# Fitting a minibinder to a thiol:disulfide interchange protein

A cysteine marks this site: the first residue of the Cys-Pro-Tyr-Cys motif in the target, a thiol:disulfide interchange protein. The binder is a 94-residue miniprotein. Every verdict on binding below, like every structure, comes from computation rather than measurement.

Target sequence: MMISKIIAAALTLMATATLSHASPETDALAQKLMKSMPGLTIDSLSPSAIPGLYEVVSGGDVAYVTLDGVHMIQGTMFNVPARKNLSERTLSTQRAKALQDLDPASLIVYKASGAEKQVITVFTDPSCPYCHRLHDEIPKLNELGVTVRYALYARSGEGTLTSRQLSEVLCAADKKTALMRFFANPSLNSSGADCDQAQGLERIARAANQVGLKGTPHIVTNTGYASSGYMPAPELLRAIQQGS

Starting binder: MSDIYERVLRAKVGEPVIFRDEERDILVTLKKSPSRADGGSEVLALKVTARNIDSDSPNLEVSRELSASEITPMVISMTIMELMDELLELRAKQ

Here is the predicted structure of the unmutated complex.
């Protein structure tokens, strides 16, 4: 009789927890660090490749701390024989995760003209001349199979002319035309606007911190590769292919 | 809740974000200001100032300005701690 077929299927899985699940030790360490270091936020805290050191991710930064929370080292942990930047691998994971928090309704999408080979998110500011120059490359990027998602970001911060311009763009019926007016004249006045899409600007600003934005344009791939500054479309494509 | 970075993110230019350490009698103020990037474009800078809370004490203060790329939770936290320590050292020399 064929009962033996059923027994072999009993394995189950419990969902395997990732290393990002908290433990009592890392929960206690995180609480101690946040109490001792005013303003610190902790996105993750996990064992590092060196026994006794724990890897702290805070925004776009990484540091290493002892379990007792007394000593912190800022720097890069590199595996020398493997030639691997372990700190950068952790930050790439953080950047890819941060893109998942963006509201798609608050992004402006320039789709690839043919088969889509890559998707990049570009944090861009219309007052930034390099952002305007990268914008001129969008048609070429689209021809090369790259879809570009703009995440509008005000380098001057909230409550500024640029911040008001960005909300006006996101609330416009034709967001691309509205954005281009501010690229053409970054000093153009704006009273701002309020709509559901403009509420995503706060999430974009948070993601900008988590992707380590240091200036605009800031480019992040879905795998978490990041590049800052302007480069021509063929060079950018090579960089994101090599960094993926 | 370690909200200082979140409050800095949301604050308007010129609007102070305040952290008080009552035990050490220190007031820390964080204020966004415009600054210039390469090419002359306006960007964000952050001035962090630590000073005495008690108005009867000497007006001691120490400050530091963070460039746009330094405005992160970890750098803000370390800057606050360094300025408070520097202020306490100045008090000890009075």
């Amino acid at each position: 009789m064929m009962i033996s077929k059923i027994i072999a299927a009993a394995l189950t899985l419990m969902a395997t927890a990732t290393l990002s699940h908290a433990s009592p030790e890392t929960d206690a360490l995180a609480q101690k660090l946040m109490k001792s270091m005013p303003g610190l936020t902790i996105d993750s805290l996990s064992p590092s490749a060196i026994p006794g050191l724990y890897e702290v991710v805070s925004g776009g930064d990484v540091a290493y701390v002892t379990l007792d929370g007394v000593h912190m080292i800022q720097g890069t942990m590199f595996n020398v024989p493997a030639r691997k930047n372990l700190s950068e691998r952790t930050l790439s994971t953080q950047r890819a995760k941060a893109l998942q928090d963006l509201d798609p309704a608050s992004l402006i999408v320039y789709k690839a003209s043919g088969a889509e080979k890559q998707v990049i998110t570009v944090f861009t500011d219309p007052s930034c001349p390099y952002c305007h120059r990268l914008h001129d490359e969008i048609p070429k990027l689209n021809e090369l199979g790259v879809t570009v998602r703009y995440a509008l970001y005000a380098r001057s911060g909230e409550g500024t002319l640029t911040s008001r311009q960005l909300s006006e763009v996101l609330c416009a019926a034709d967001k691309k035309t509205a954005l281009m007016r501010f690229f053409a004249n970054p000093s153009l006045n704006s009273s701002g606007a309020d709509c559901d899409q403009a509420q995503g600007l706060e999430r974009i600003a948070r993601a900008a911190n988590q992707v380590g934005l240091k200036g605009t344009p800031h480019i992040v791939t879905n795998t978490g590769y990041a590049s800052s500054g302007y480069m021509p479309a063929p060079e950018l494509l090579r960089a994101i292919q090599q960094g993926s | 809740m370690s909200d200082i970075y979140e409050r800095v993110l949301r604050a308007k230019v010129g609007e102070p974000v305040i952290f008080r350490d009552e035990e050490r009698d220190i007031l820390v103020t964080l204020k966004k200001s415009p600054s210039r990037a390469d090419g002359g474009s306006e960007v964000l800078a952050l001035k962090v100032t630590a000073r005495n809370i008690d108005s009867d004490s000497p007006n001691l203060e120490v400050s530091r300005e963070l460039s746009a790329s330094e405005i992160t939770p970890m750098v803000i936290s370390m800057t606050i701690m360094e300025l408070m320590d520097e202020l306490l050292e100045l008090r000890a020399k009075q």

Each mutant is made from, and compared with, the working design, meaning the best so far. All replacements are in the binder.

## The edges of the interface

What does p.Lys12His + p.Ile80Phe do? Binder Lys12, in a loop, rests against target Gly159, and binder Ile80, in the second helix, against target Pro38.

Prediction: The mutant ranks far lower. It cannot be placed reliably on the target, so no contacts explain the result or single out either replacement.

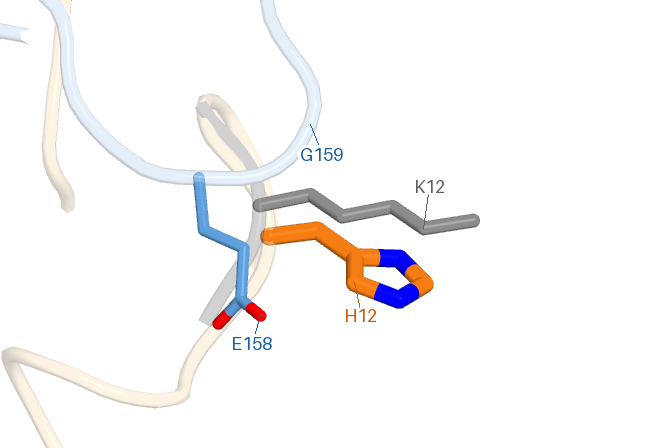
Replacement p.Lys12His, laid onto the earlier pose near target Glu158 and Gly159, with the old side chain gray, the new one orange and target residues blue. Here and below, any dashes link polar atoms that lie close in one sampled model; the text goes by what most predictions agree on, which may be fewer bonds.

How does p.Leu44Lys fare? Binder Leu44, on the third strand, just grazes target Arg155.

Prediction: It is a poorer predicted binder. The lysine finds no lasting contact, perhaps because the target arginine repels its positive charge.

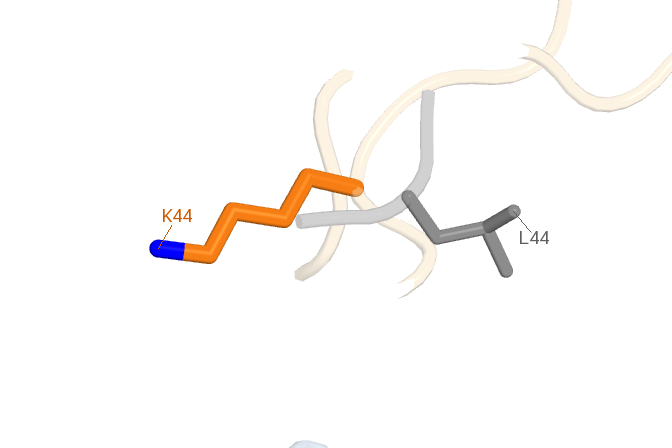
Replacement p.Leu44Lys, with the old binder laid onto the new pose and no target residue near enough to draw.

What follows from p.Ser69Asp? This loop serine has no consistent contact with the target.

Prediction: There is a predicted gain, and Asp69 enters the working design. It brushes target Lys214, while binder Leu44 settles against target Arg155. Attraction between aspartate and lysine is a plausible cause, although no salt bridge appears.

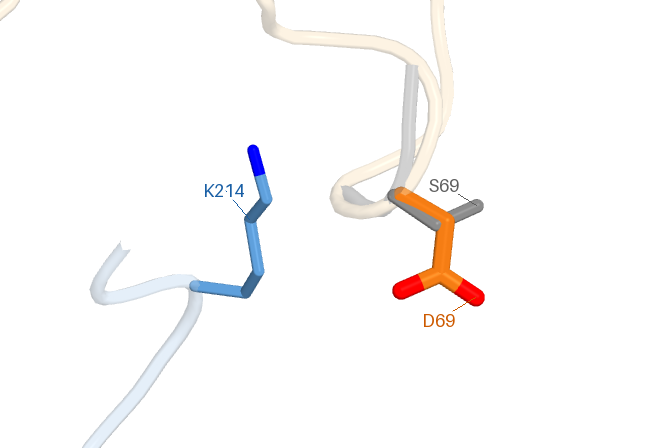
Replacement p.Ser69Asp near target Lys214, with the old binder laid onto the new pose.

## Around the first helix

What happens with p.Arg10Ala + p.Lys12Arg? Binder Arg10, in the first helix, forms salt bridges with target Glu158 and Glu202, shares a backbone hydrogen bond with Glu158, and lies near target Arg206. Binder Lys12 touches target Gly159 and Thr160.

Prediction: The pair underperforms in silico. The alanine keeps its packing and backbone bond with target Glu158 but forms neither salt bridge, and the new arginine touches only target Thr160. Lost charge pairing is a likely cause, though the replacements are not tested separately.

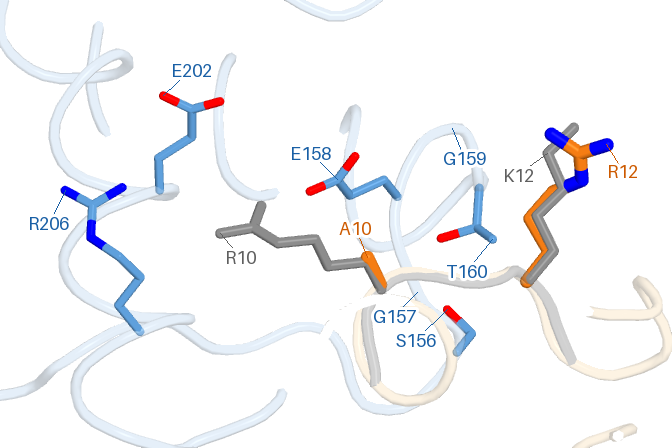
Replacements p.Arg10Ala + p.Lys12Arg with target Ser156 through Thr160, Glu202 and Arg206.

Does p.Asp3Glu matter? Binder Asp3, just before the first helix, touches and hydrogen-bonds to target Thr41.

Prediction: The predicted effect is negative. Glutamate holds no stable contact, and the backbone bond from binder Ile4 to target Gly39 disappears, although binder Tyr5 gains a hydrogen bond to target Asn209. With charge unchanged, the extra methylene probably puts the carboxylate out of position.

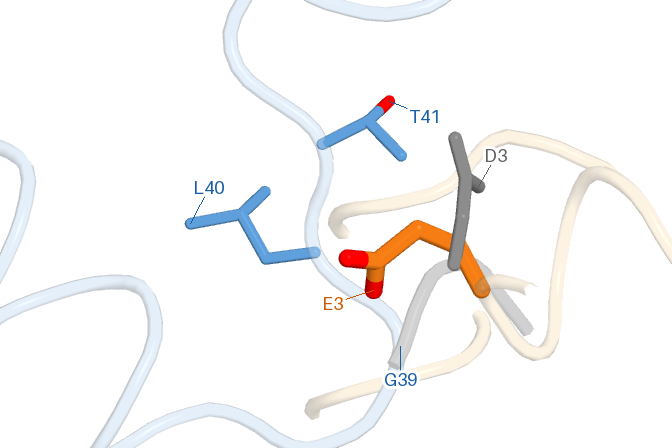
Replacement p.Asp3Glu beside target Gly39, Leu40 and Thr41.

## The loop facing the cysteine motif

What comes of p.Ser41Tyr? Binder Ser41 lightly touches target Tyr130, Thr216, Pro217 and Gly229.

Prediction: A large predicted loss follows. The tyrosine finds no steady partner, and neighbouring binder Glu42 loses its packing against target Cys128, Pro129 and Tyr130. The ring may be too bulky for this space, displacing the loop from the motif.

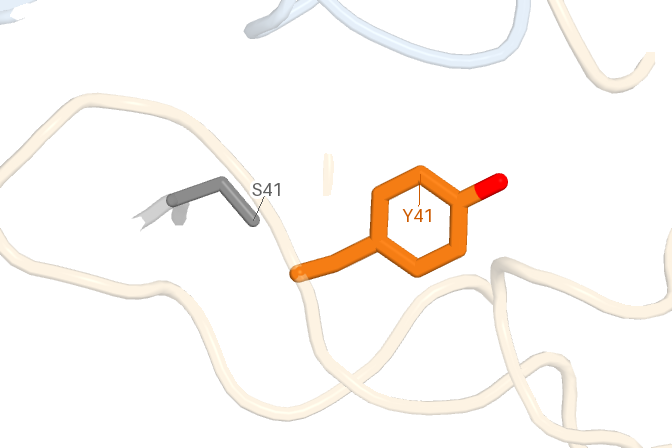
Replacement p.Ser41Tyr, with the old binder laid onto the new pose and no target residue within drawing range.

And p.Gly40Gln, one position earlier? Binder Gly40 shares a backbone hydrogen bond with target Tyr230.

Prediction: This mutant ranks lower. Glutamine keeps that bond and lies against target Gly229 and Tyr230, and the backbone of binder Gly39 bonds to target Tyr130. Elsewhere, binder Ile4 loses its bond to target Gly39, and the second helix loses some packing. Replacing a flexible glycine may buy local contacts at the expense of the overall fit.

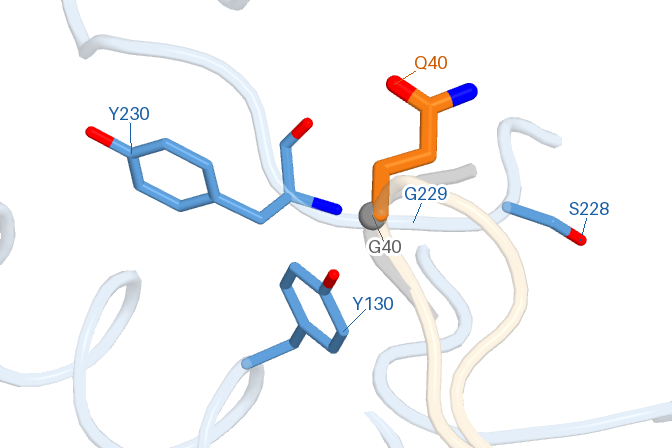
Replacement p.Gly40Gln among target Tyr130, Ser228, Gly229 and Tyr230.

## Along the second helix

What is the effect of p.Thr72Ile + p.Met81Gln? Binder Thr72, just before the helix, hydrogen-bonds to target Asp61, and binder Met81 lies against target Met37 and Pro38.

Prediction: The result is a far poorer predicted binder, with no dependable placement on the target. One replacement removes a hydrogen-bonding hydroxyl and the other makes a hydrophobic contact polar, so either or both could be responsible.

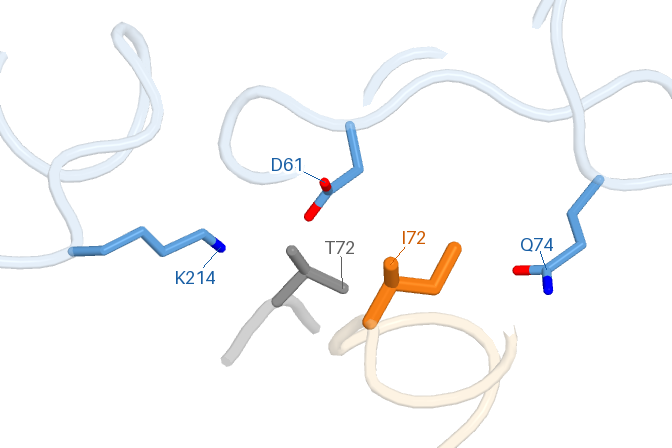
Replacement p.Thr72Ile with target Asp61, Gln74 and Lys214.

How does p.Ser77Ile + p.Ile80Leu compare? Binder Ser77 touches target Met37 and Pro38 and hydrogen-bonds to the proline's backbone. Binder Ile80 rests on the same proline.

Prediction: It underperforms in silico. The new isoleucine reaches target Met37, Gly39 and Leu40 but cannot supply the hydrogen bond. The leucine has no lasting contact, and binder Phe19 also leaves target Pro38. Uncovering that proline may explain the combined result.

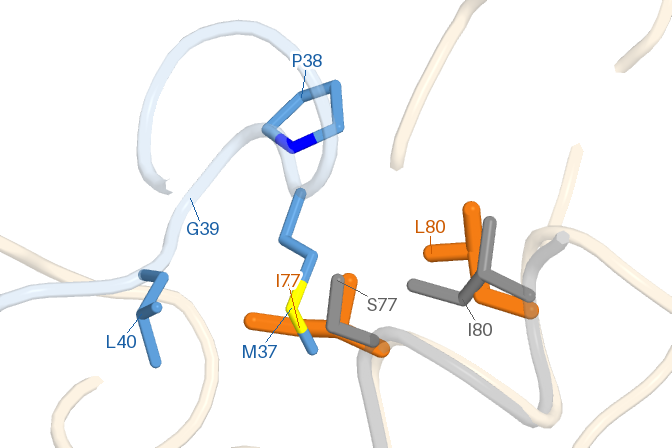
Replacements p.Ser77Ile + p.Ile80Leu beside target Met37 through Leu40.

Where does p.Val43Gly + p.Met74Phe rank? Binder Val43, in a loop, grazes target Arg155, Lys214 and Gly215. Binder Met74, early in the helix, sits against target Asp61, Val62, Ala63 and Met72.

Prediction: It ranks higher, and both replacements are carried forward. Phenylalanine keeps the methionine's partners and adds target Leu40, Val56 and Ser58, while glycine retains the valine's faint contacts. The ring plausibly fills this largely hydrophobic patch better, but added loop flexibility could also contribute.

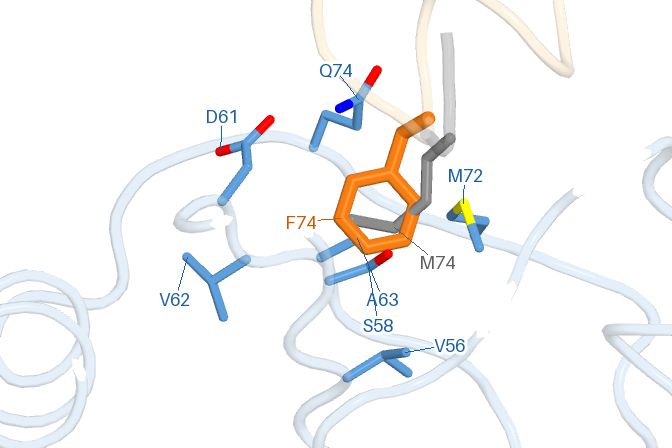
Replacement p.Met74Phe with target Val56, Ser58, Asp61, Val62, Ala63, Met72 and Gln74.

## The first helix and the interface loops

What does p.Arg10Tyr + p.Thr72Glu change? Binder Arg10 pairs with target Glu158 and Glu202, and binder Thr72 hydrogen-bonds to target Asp61.

Prediction: The predicted effect is strongly negative, and no trustworthy pose emerges. Chemistry suggests two possible causes: tyrosine cannot form the salt bridges, and glutamate brings a negative charge toward the target aspartate.

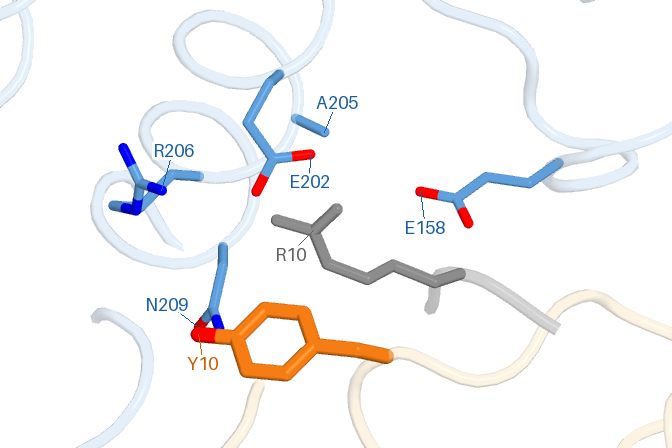
Replacement p.Arg10Tyr, laid onto the earlier pose near target Glu158, Glu202, Ala205, Arg206 and Asn209.

What about p.Ser41Thr? Binder Ser41 now skims target Tyr130, Gly215, Thr216, Pro217 and Gly229.

Prediction: Predicted binding is essentially unchanged, and the working design keeps serine. Threonine rests against target Ser228 and Gly229, and binder Glu42 gains packing with target Arg155. The position seems to have room for an extra methyl group, though not for tyrosine's ring.

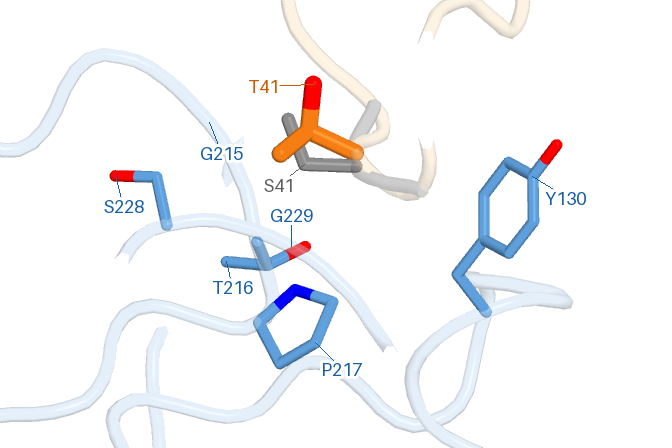
Replacement p.Ser41Thr among target Tyr130, Gly215 through Pro217, Ser228 and Gly229.

How does the design respond to p.Asp3His + p.Ile4Tyr? Binder Asp3 hydrogen-bonds to target Thr41, while binder Ile4 touches target Gly39 and bonds to it backbone to backbone.

Prediction: The outcome is a predicted loss. Histidine touches target Thr41 without the hydrogen bond. Tyrosine contacts target Pro38 and Gly39 and bonds to the proline's backbone, but the bond to the glycine is gone. The new contacts apparently do not repay the lost ones.

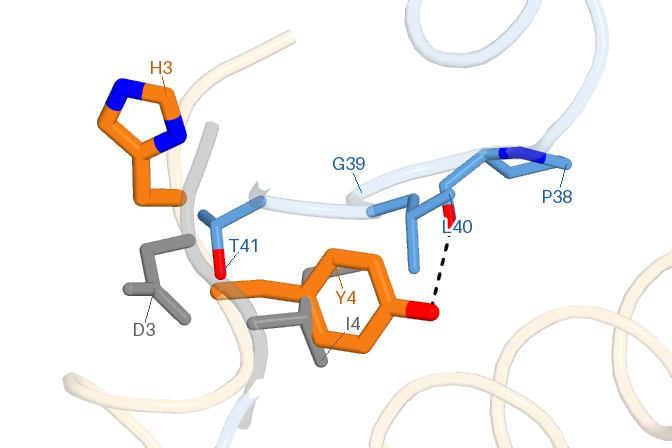
Replacements p.Asp3His + p.Ile4Tyr beside target Pro38 through Thr41.

What results from p.Tyr5Arg + p.Lys12Arg? Binder Tyr5, in the first helix, lies against target Gly59 and Asn209, and binder Lys12 against target Thr160.

Prediction: The mutant outperforms the working design in silico and takes its place. Binder Arg5 touches target Gly212 and hydrogen-bonds to target Asn209 and the backbones of Asn209 and Leu213, despite the like charge of target Lys214 nearby. Binder Arg12 bonds to the backbone of target Gly159, and binder Asp3 switches its hydrogen bond from target Thr41 to Asn209. Arginine's reach and hydrogen-bond donors probably suit these backbone carbonyls. Since p.Lys12Arg also appears in a mutant that ranks lower, its own contribution is uncertain.

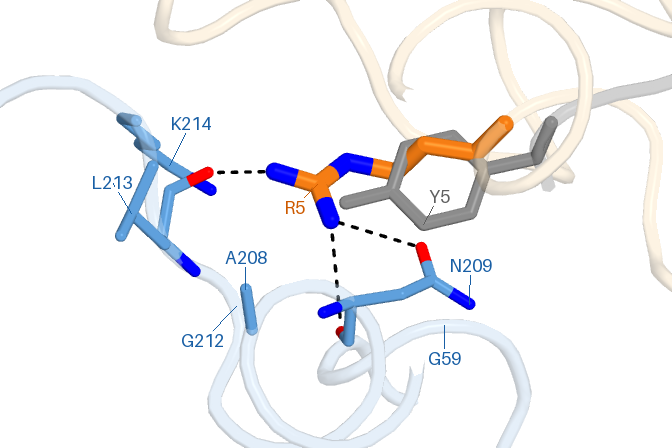
Replacement p.Tyr5Arg with target Gly59, Ala208, Asn209 and Gly212 through Lys214.

## The strands and their neighbours

How does p.Lys32Asn + p.Pro73Ala turn out? Binder Lys32, on the second strand, hydrogen-bonds to the backbone of target Arg155. Binder Pro73 begins the second helix against target Ser58 and Gly59.

Prediction: It ranks much lower. Asparagine makes no lasting contact, and alanine only brushes target Leu40, Ser58 and Asp61. The asparagine is probably too short to reach, and losing the proline ring may loosen the start of the helix. Their shares cannot be separated.

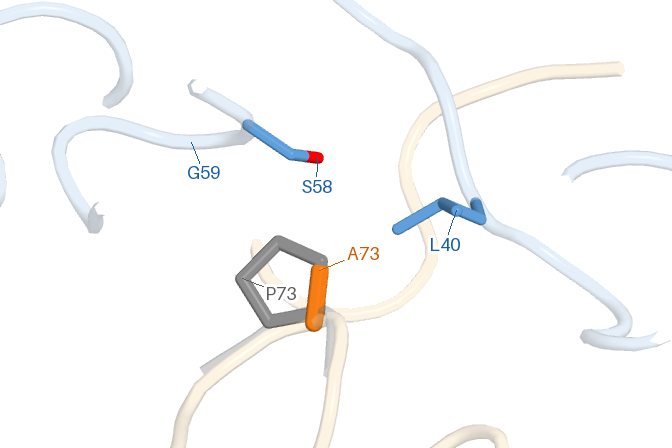
Replacement p.Pro73Ala near target Leu40, Ser58 and Gly59.

What does p.Val13Tyr + p.Phe19Trp bring? Binder Val13, in a loop, touches target Ser156 and shares a backbone hydrogen bond with it. Binder Phe19, on the first strand, meets target Pro38.

Prediction: The predicted loss is large, and the binder shifts on the target. Tryptophan still meets the proline, but tyrosine lies against target Arg155 with no bond to Ser156. Binder Arg5 gives up the backbone of target Asn209 and engages target Gly59 and Asp61. The added bulk may force this rearrangement.

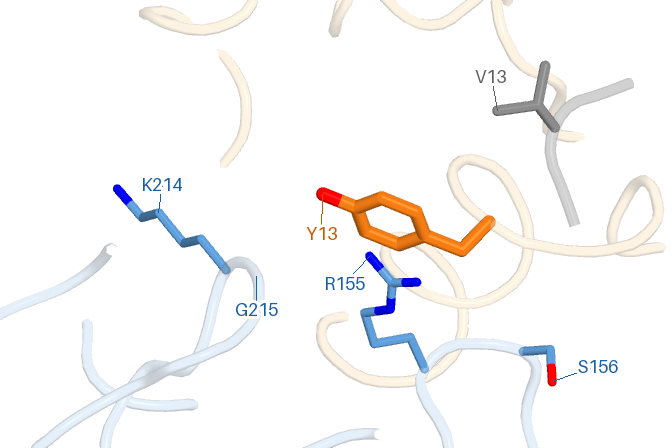
Replacement p.Val13Tyr near target Arg155, Ser156, Lys214 and Gly215, with the old binder laid onto the new pose.

## The whole interface

The best design overall carries p.Tyr5Arg + p.Lys12Arg + p.Val43Gly + p.Ser69Asp + p.Met74Phe. It ranks far higher than the starting binder, and its interface is predicted with confidence.

Final binder: MSDIRERVLRARVGEPVIFRDEERDILVTLKKSPSRADGGSEGLALKVTARNIDSDSPNLEVSRELSADEITPFVISMTIMELMDELLELRAKQ

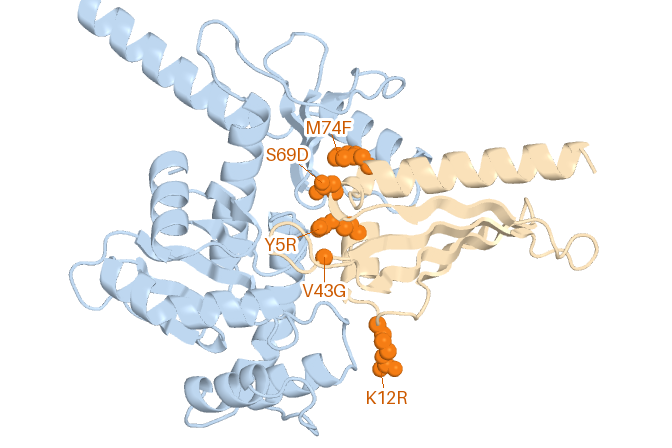
The final complex, with the target pale blue, the binder pale orange and side chains that differ from the start as orange spheres.

On the target's hydrophobic surfaces, the predictions favor binder Phe74, introduced alongside Gly43, against target Leu40, Val56, Val62, Ala63 and Met72. They also favor surrounding target Pro38 with binder Phe19, Ile80, Met81 and a small hydrogen-bonding Ser77.

On the polar surfaces, they favor binder Arg10 between target Glu158 and Glu202, binder Arg5 and Arg12 together reaching the target backbone, and binder Asp69 near target Lys214. The favored binder retains a short acidic Asp3, a long Lys32, and Thr72 and Pro73 leading into the second helix. Its Ile4, Val13 and Gly40 make backbone bonds, and its Glu42 lies against target Cys128. Many of these preferences rest on paired replacements.

The predictions favor avoiding a positive charge at binder position 44, extra length at 3, and bulk at 40 and 41, where glycine followed by serine or threonine fits best. They also weigh against winning local contacts at the cost of established hydrogen bonds and packing elsewhere.